The site on this bacterial EthD domain-containing protein offers a binder few charges to pair with. It is mostly helical, with leucine and valine side chains set among glycines that leave the backbone exposed, and nonpolar strand residues alongside. The problem is to fit a nanobody's loops to that uneven, rather greasy surface.

Target: MATLVALYKHPADPKAFDDYYTSTHAPLAKTLEGLRNYEISTGPVATPAGDSPYRLAAMLDFDSLDALKAALGSPHGQKVVGDLANFAQAGVDLLMFDTKPA

Starting nanobody: QVQLVESGGGMVQPGGSLRLSCAASGFTLSYFRMSWVRRAPGKGPEWVSYIYIVIDSIDYADSVKGRFTISRDNAKNTLYLQMNSLKPEDTALYYCARGGPDDDDEDKIIWGQGTQVTVSS

Predicted complex (target, then binder):
Amino acid sequence: MATLVALYKHPADPKAFDDYYTSTHAPLAKTLEGLRNYEISTGPVATPAGDSPYRLAAMLDFDSLDALKAALGSPHGQKVVGDLANFAQAGVDLLMFDTKPA
Amino acid sequence: QVQLVESGGGMVQPGGSLRLSCAASGFTLSYFRMSWVRRAPGKGPEWVSYIYIVIDSIDYADSVKGRFTISRDNAKNTLYLQMNSLKPEDTALYYCARGGPDDDDEDKIIWGQGTQVTVSS
Repeated sequence: MATLVALYKHPADPKAFDDYYTSTHAPLAKTLEGLRNYEISTGPVATPAGDSPYRLAAMLDFDSLDALKAALGSPHGQKVVGDLANFAQAGVDLLMFDTKPA
Repeated sequence: QVQLVESGGGMVQPGGSLRLSCAASGFTLSYFRMSWVRRAPGKGPEWVSYIYIVIDSIDYADSVKGRFTISRDNAKNTLYLQMNSLKPEDTALYYCARGGPDDDDEDKIIWGQGTQVTVSS
């Protein structure tokens, strides 16, 4: 298994960010090839020290890191990643890794 | 406003080196497949190299492998092409581009103005 984690930084306009994510970006991302599971945070993304720099955390699961990279490298995947420029101007941290049962 | 501005071209002797820069504004460079494309006199465009950092994908045309290195500086939002062991056949107008030859929507490729590289004795 492998996971892509997207950590979106606090946007200048939280409502515009949320509206675009829900109406446009998430529907595009749902159709990534090989996507097994797709979850997003609800409410604040917190740390033990209080608030975090992040508005939203997204977790996307694939069969392997190779499958994840193939999905993002495909023509559709490039469009999904490129769509970040339309709403994630404050930035996003993209983290990718293999997973196994602990 | 989306813009790409190339620099670093010039005249150099065979065997010499140049480093091209492409400053990106209006978008985050690391989210996109970025390319260097060259157009030699009387010839069509040739894709030289691309980088898609999200998946650590870098490739080069066979004619430049081992001599050219594509890279980027995310903090400066700038793409680079290091060109070593230059040959007369590398003479061309070099463009930075957002997108690539495999892009399904070629109308969305963003081009810079180009920077001239001339390799001659």

All structures and binding effects here were computed, and none is an experimental finding. Numbering runs sequentially along each chain rather than by an antibody scheme, and residues are the binder's unless marked as the target's.

At the start, CDR1 placed Tyr31 against target Leu84, Ala85 and Val92, and Phe32 against target Gly82 and Ala85. In CDR2, Tyr52 hydrogen-bonded to the backbone of target Leu72 and lay over target Gly73 and Gln78. Val54 met target Val81, and Ile55 met target Lys69 and Leu72. In CDR3, Asp104 rested on target Pro75. A script made each step's edits on the best design so far, the baseline.

## Step 1: CDR1 and CDR3

With tyrosine 31 to histidine, arginine 33 to tyrosine and glutamate 106 to arginine, predicted engagement faded sharply. The variant could not be placed reliably. Of the replaced residues, only Tyr31 had made substantial contact, so a polar histidine may have suited its nonpolar patch poorly.

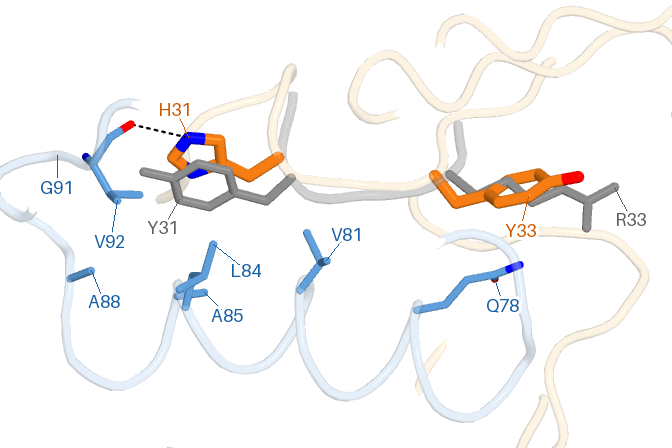
Tyrosine 31 to histidine and arginine 33 to tyrosine near target Gln78, Leu84 and Val92, with old side chains gray, new ones orange and target residues blue. Here and below, any dashes link polar atoms that lie close in one sampled model; the description keeps to bonds found in a majority of the models.

## Step 2: CDR1 and CDR2

The computed effect of tyrosine 31 to leucine, arginine 33 to valine and serine 57 to aspartate was favorable, and all three entered the baseline. Leu31 kept target Leu84 and Ala85 while trading target Val92 for Val81. Val33 settled against target Gln78, which arginine had only grazed, and Asp57 made no lasting contact. A closer nonpolar fit to the helix is plausible, though no edit was isolated.

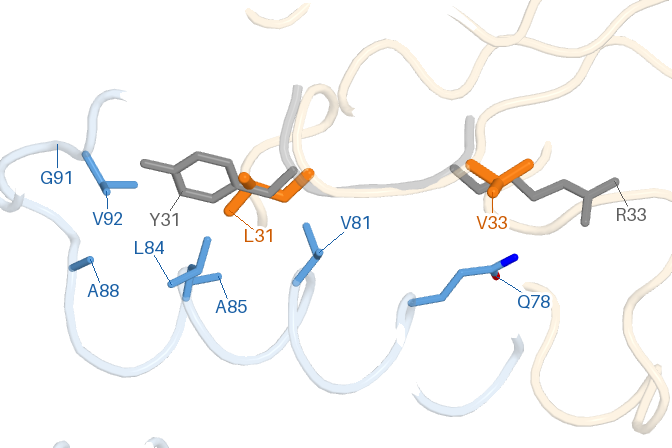
Tyrosine 31 to leucine and arginine 33 to valine near target Gln78, Val81 and Leu84.

## Step 3: CDR1

Leucine 31 to phenylalanine with valine 33 to arginine was predicted to roughly preserve affinity, and the baseline stayed. Phe31 kept leucine's partners and added target Val92, while Arg33 only brushed target Gly73 and Gln78. The edits may have offset each other, or both may have mattered little.

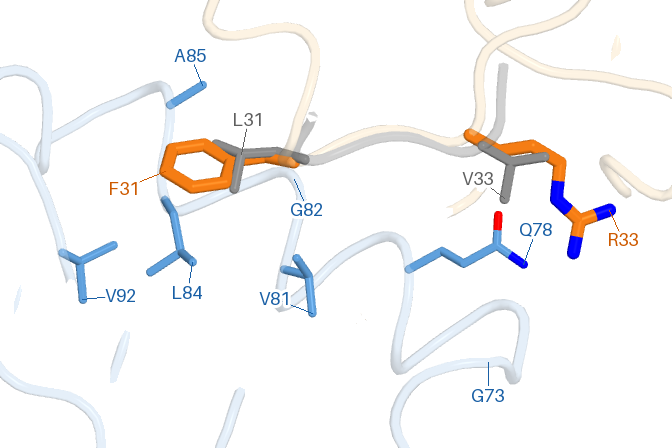
Leucine 31 to phenylalanine and valine 33 to arginine near target Gln78, Val81 and Val92.

## Step 4: CDR1 and CDR3

After threonine 28 to serine, serine 30 to isoleucine and glutamate 106 to lysine, the modelled grip tightened, and the edits were carried forward. None of these positions held the target steadily before or after, so contacts do not explain the gain.

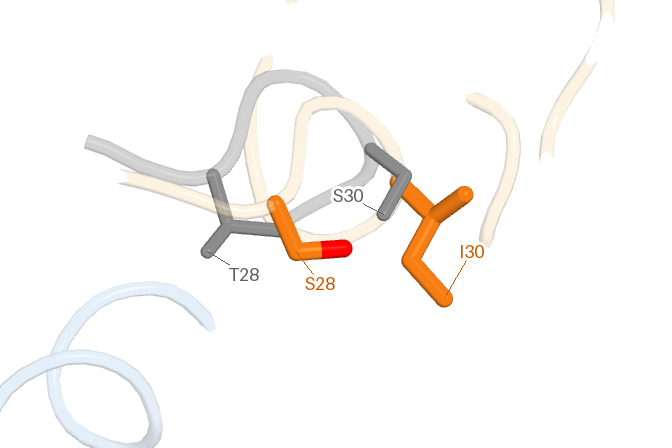
Threonine 28 to serine and serine 30 to isoleucine, with no target residue close enough to draw.

## Step 5: CDR2

With tyrosine 52 to arginine, valine 54 to serine and isoleucine 55 to leucine, predicted engagement fell steeply. No dependable binding geometry emerged. The edits removed the ring over target Gly73, reshaped the side chain beside target Lys69 and made position 54 polar among nonpolar neighbors, any of which could have hurt.

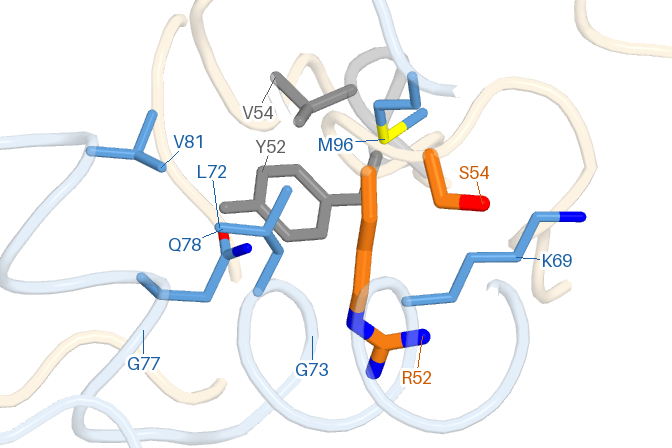
Tyrosine 52 to arginine and valine 54 to serine near target Leu72, Gly73 and Val81.

## Step 6: CDR2

Tyrosine 52 to valine with isoleucine 55 to glutamate was computed to be strongly unfavorable, leaving the binder's placement uncertain. Valine cannot supply tyrosine's side-chain hydrogen bond. Glutamate might seem a match for target Lys69, but Ile55 had probably been using that lysine's hydrocarbon stem, together with target Leu72.

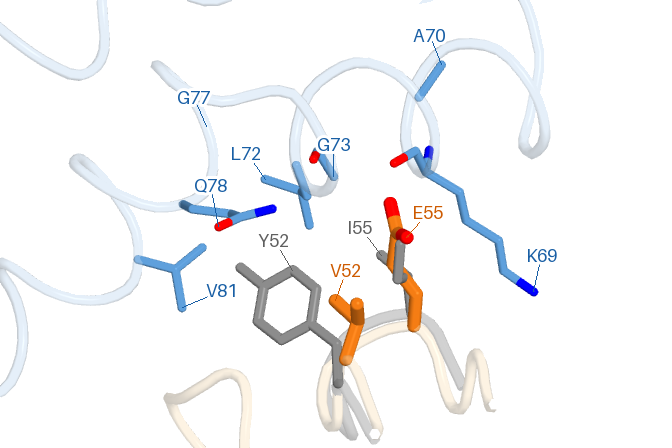
Tyrosine 52 to valine and isoleucine 55 to glutamate, laid onto the earlier design's pose near target Lys69 and Leu72.

## Step 7: CDR1 and CDR2

Phenylalanine 32 to asparagine with valine 54 to phenylalanine was predicted to reduce affinity greatly. The complex had no clear arrangement. Asparagine probably covered target Gly82 and Ala85 less well than a flat ring, and a ring at 54 may have been too bulky.

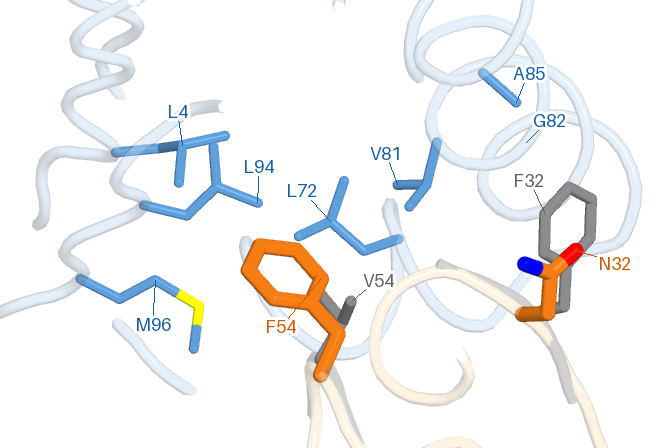
Valine 54 to phenylalanine and phenylalanine 32 to asparagine near target Val81, Gly82 and Ala85.

## Step 8: CDR1 and CDR2

After valine 33 to asparagine, tyrosine 52 to leucine and valine 54 to methionine, the modelled grip loosened drastically. No trustworthy pose remained. Leucine is greasy, but it lacks the flat face and hydroxyl that seemed to suit the exposed backbone around target Leu72 and Gly73.

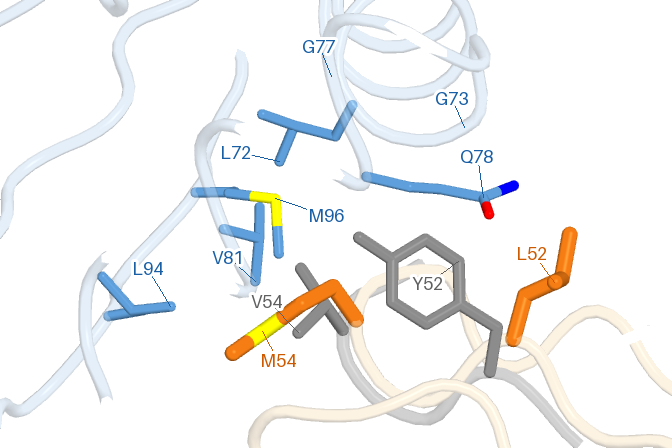
Valine 54 to methionine and tyrosine 52 to leucine, laid onto the earlier design's pose near target Leu72, Gly73 and Met96.

## Step 9: CDR1 and CDR3

With leucine 29 to isoleucine and aspartate 102 to arginine, predicted engagement intensified, and both edits joined the baseline. Neither position kept contact with the target in either design. Loop shape or overall charge could have contributed, but the contacts offer no explanation.

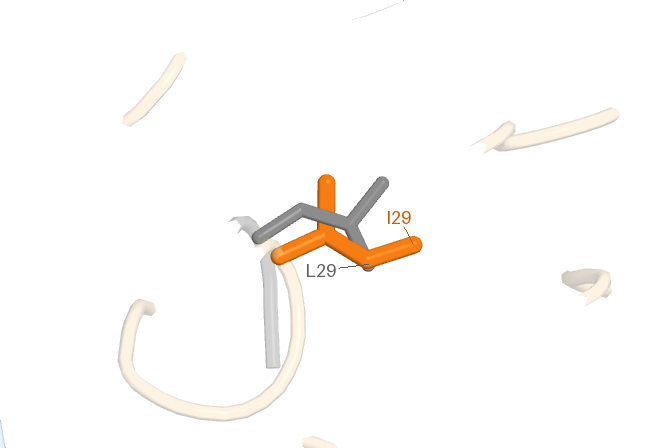
Leucine 29 to isoleucine, with no target residue near enough to show.

## Step 10: CDR2 and CDR3

The computed effect of tyrosine 52 to phenylalanine, isoleucine 55 to alanine and lysine 106 to glutamate was unfavorable. Phe52 lay against target Leu72 and Gly73 without the hydrogen bond, and Ala55 scarcely reached target Lys69.

The binder shifted, perhaps because CDR2 was less firmly anchored. Leu31 left target Leu84 and Ala85, gaining target Leu94 and a backbone hydrogen bond with target Gln78, while Phe32 traded target Ala85 for Val81.

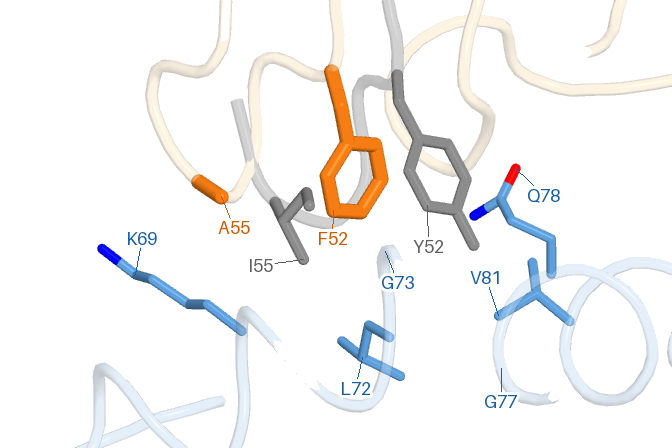
Tyrosine 52 to phenylalanine and isoleucine 55 to alanine near target Lys69, Leu72 and Gly73.

## Step 11: CDR1 and CDR2

Leucine 31 to phenylalanine, phenylalanine 32 to threonine and tyrosine 52 to aspartate were predicted to cut affinity severely, and gave no convincing pose. Phe31 had been tolerated in step 3, so suspicion falls on losing both rings that covered target glycines.

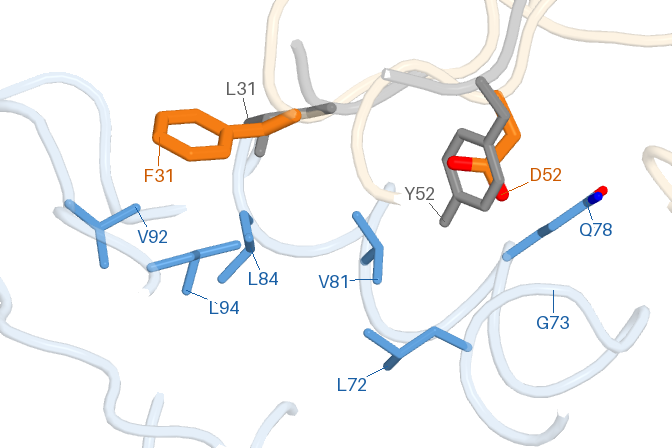
Leucine 31 to phenylalanine and tyrosine 52 to aspartate near target Leu72, Gly73 and Leu84.

## Step 12: CDR1 and CDR2

After valine 33 to phenylalanine and tyrosine 52 to histidine, the modelled grip was far looser. The binder found no definite position. Histidine's shorter ring may not have reached the backbone of target Leu72, or Phe33 may have crowded target Gln78, which Val33 by now only skimmed.

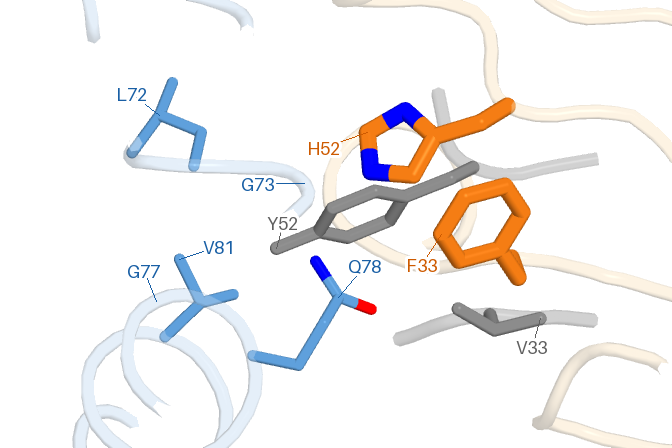
Tyrosine 52 to histidine and valine 33 to phenylalanine near target Leu72 and Gln78.

## Step 13: CDR1 and CDR2

With valine 33 to glutamine, tyrosine 52 to threonine and isoleucine 55 to tyrosine, expected engagement dropped far below the baseline's. The pose was too uncertain to read. Both main partners of target Leu72 had changed, and threonine's hydroxyl probably lacked the reach of tyrosine's.

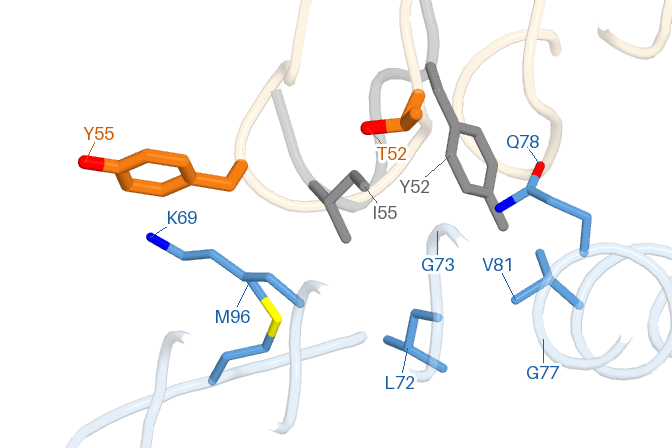
Isoleucine 55 to tyrosine and tyrosine 52 to threonine near target Lys69, Leu72 and Gly73.

## Step 14: CDR1 and CDR2

Leucine 31 to isoleucine, phenylalanine 32 to lysine and tyrosine 52 to serine were computed to be highly unfavorable, with no reliable placement. A charged, flexible lysine and a tiny serine were probably poor substitutes for rings lying on target Gly82 and Gly73.

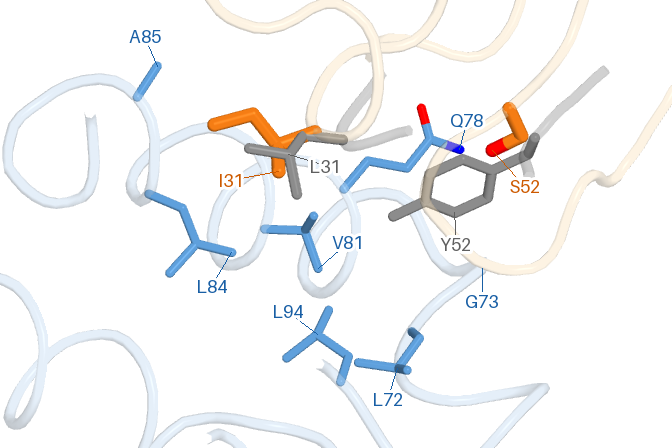
Leucine 31 to isoleucine and tyrosine 52 to serine near target Gly73, Val81 and Leu84.

## Step 15: all three loops

Leucine 31 to valine, valine 54 to leucine and aspartate 103 to glutamate were predicted to reduce affinity sharply. Leu54 pressed on target Leu72, Val81, Leu94 and Met96, a patch valine had only grazed. However, the shorter Val31 kept only target Val81, and position 103 lost its faint touch on target Gln78. Added contact at 54 apparently did not compensate.

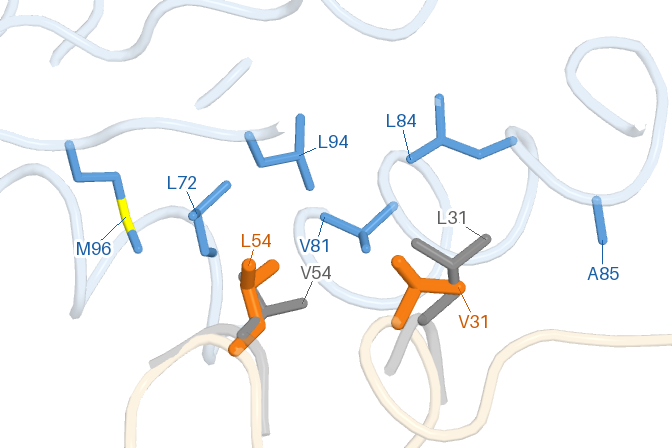
Leucine 31 to valine and valine 54 to leucine near target Val81, Leu84 and Leu94.

## Step 16: CDR2 and CDR3

After valine 54 to leucine and aspartate 104 to glycine, the modelled grip weakened greatly. Leu54 again met the nonpolar patch, yet the unedited Leu31 lost target Ala85. The larger side chain may have propped CDR1 away from the helix, which would also fit step 15. Position 104 had no stable contact in either design, though glycine could have made its loop floppier.

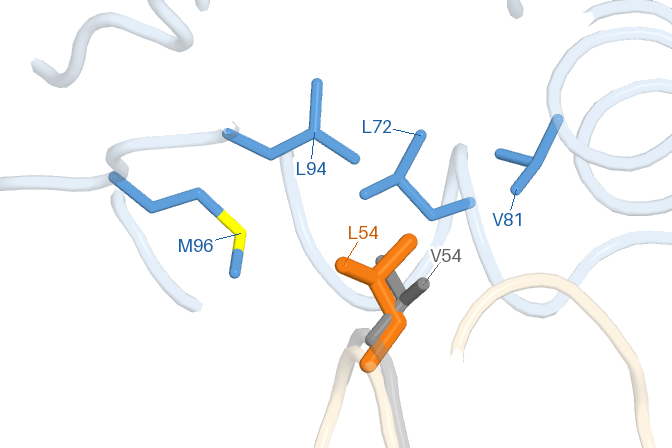
Valine 54 to leucine near target Leu72, Val81, Leu94 and Met96.

## Step 17: CDR1 and CDR2

With leucine 31 to phenylalanine, tyrosine 52 to phenylalanine and isoleucine 55 to valine, predicted engagement faded. Phe31 exchanged target Ala85 for Val92 and Leu94, and Val55 kept isoleucine's partners. Val54 gained target Leu94, and Asp104 formed a salt bridge with target Lys79. Phe52 covered target Gly73, Gln78 and Val81 but, as in step 10, lacked the hydrogen bond, a loss that may have outweighed the additions.

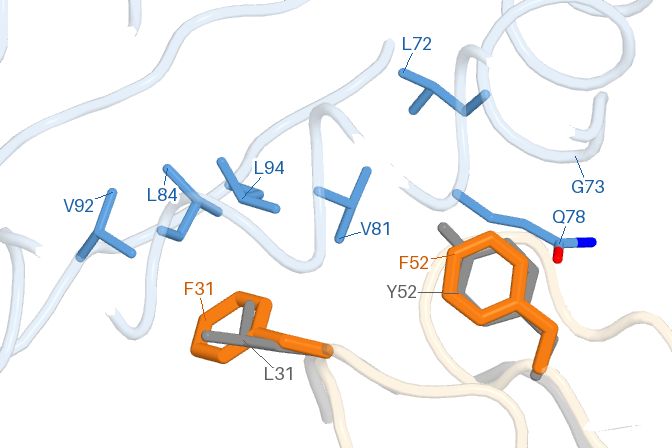
Leucine 31 to phenylalanine and tyrosine 52 to phenylalanine near target Leu72, Val81 and Val92.

## Step 18: CDR1 and CDR2

The computed effect of leucine 31 to histidine, phenylalanine 32 to tyrosine and tyrosine 52 to tryptophan was very unfavorable. No credible pose emerged, so rings alone seemed insufficient. His31 brought polarity to a nonpolar patch, as in step 1, and tryptophan offered a different size and hydrogen-bonding geometry.

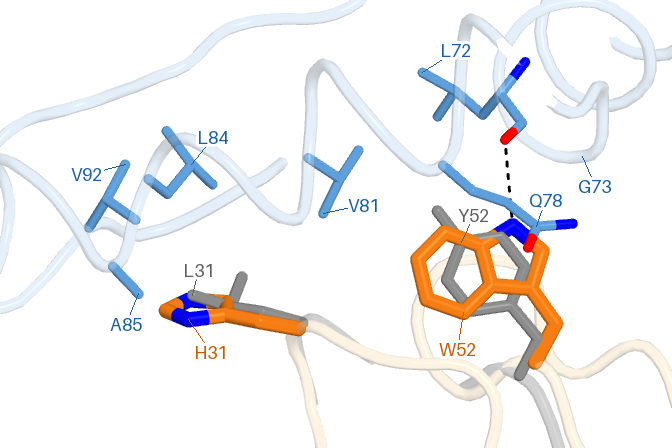
Tyrosine 52 to tryptophan and leucine 31 to histidine near target Leu72, Gly73 and Leu84.

## Step 19: CDR1 and CDR3

Isoleucine 30 to arginine, glycine 100 to aspartate and aspartate 104 to glutamate were predicted to lower affinity. Arg30 gained a hydrogen bond to the backbone of target Val92, while positions 100 and 104 still made no consistent contact. The contacts leave the decline unexplained.

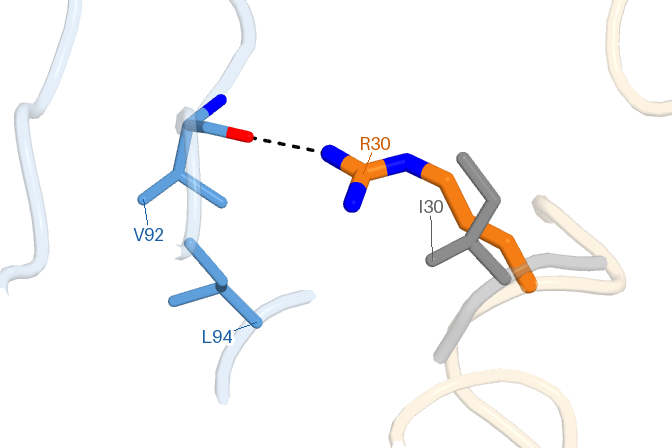
Isoleucine 30 to arginine near target Val92 and Leu94.

## What the predictions favor

The best design was the baseline from step 9, combining the edits of steps 2, 4 and 9. Its predicted binding was far better than the starting nanobody's, with moderate confidence in the interface.

Final nanobody: QVQLVESGGGMVQPGGSLRLSCAASGFSIILFVMSWVRRAPGKGPEWVSYIYIVIDDIDYADSVKGRFTISRDNAKNTLYLQMNSLKPEDTALYYCARGGPRDDDKDKIIWGQGTQVTVSS

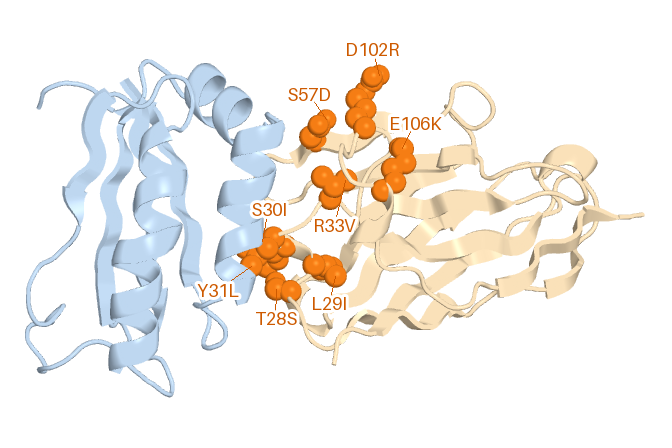
The whole final complex, with the target pale blue, the binder pale orange and side chains that differ from the start as orange spheres.

The predictions favor an interface carried by positions 31, 32, 52 and 55. Position 31 suits a nonpolar side chain long enough to span target Val81, Leu84 and Ala85: leucine, or possibly phenylalanine. Position 32 suits phenylalanine over target Gly82 and Ala85. Position 52 suits tyrosine, which covers target Gly73 and Gln78 and hydrogen-bonds to the backbone of target Leu72. Every variant replacing it did worse, least so those with phenylalanine. Position 55 suits a branched hydrocarbon such as isoleucine against target Lys69 and Leu72. Because edits always came in groups, these preferences are inferences.

Around this core, the predictions favor valine at 33 and 54, and tentatively basic residues at 102 and 106. They disfavor small or polar replacements at the core positions, and extra bulk at 54, even when it touches more of the target.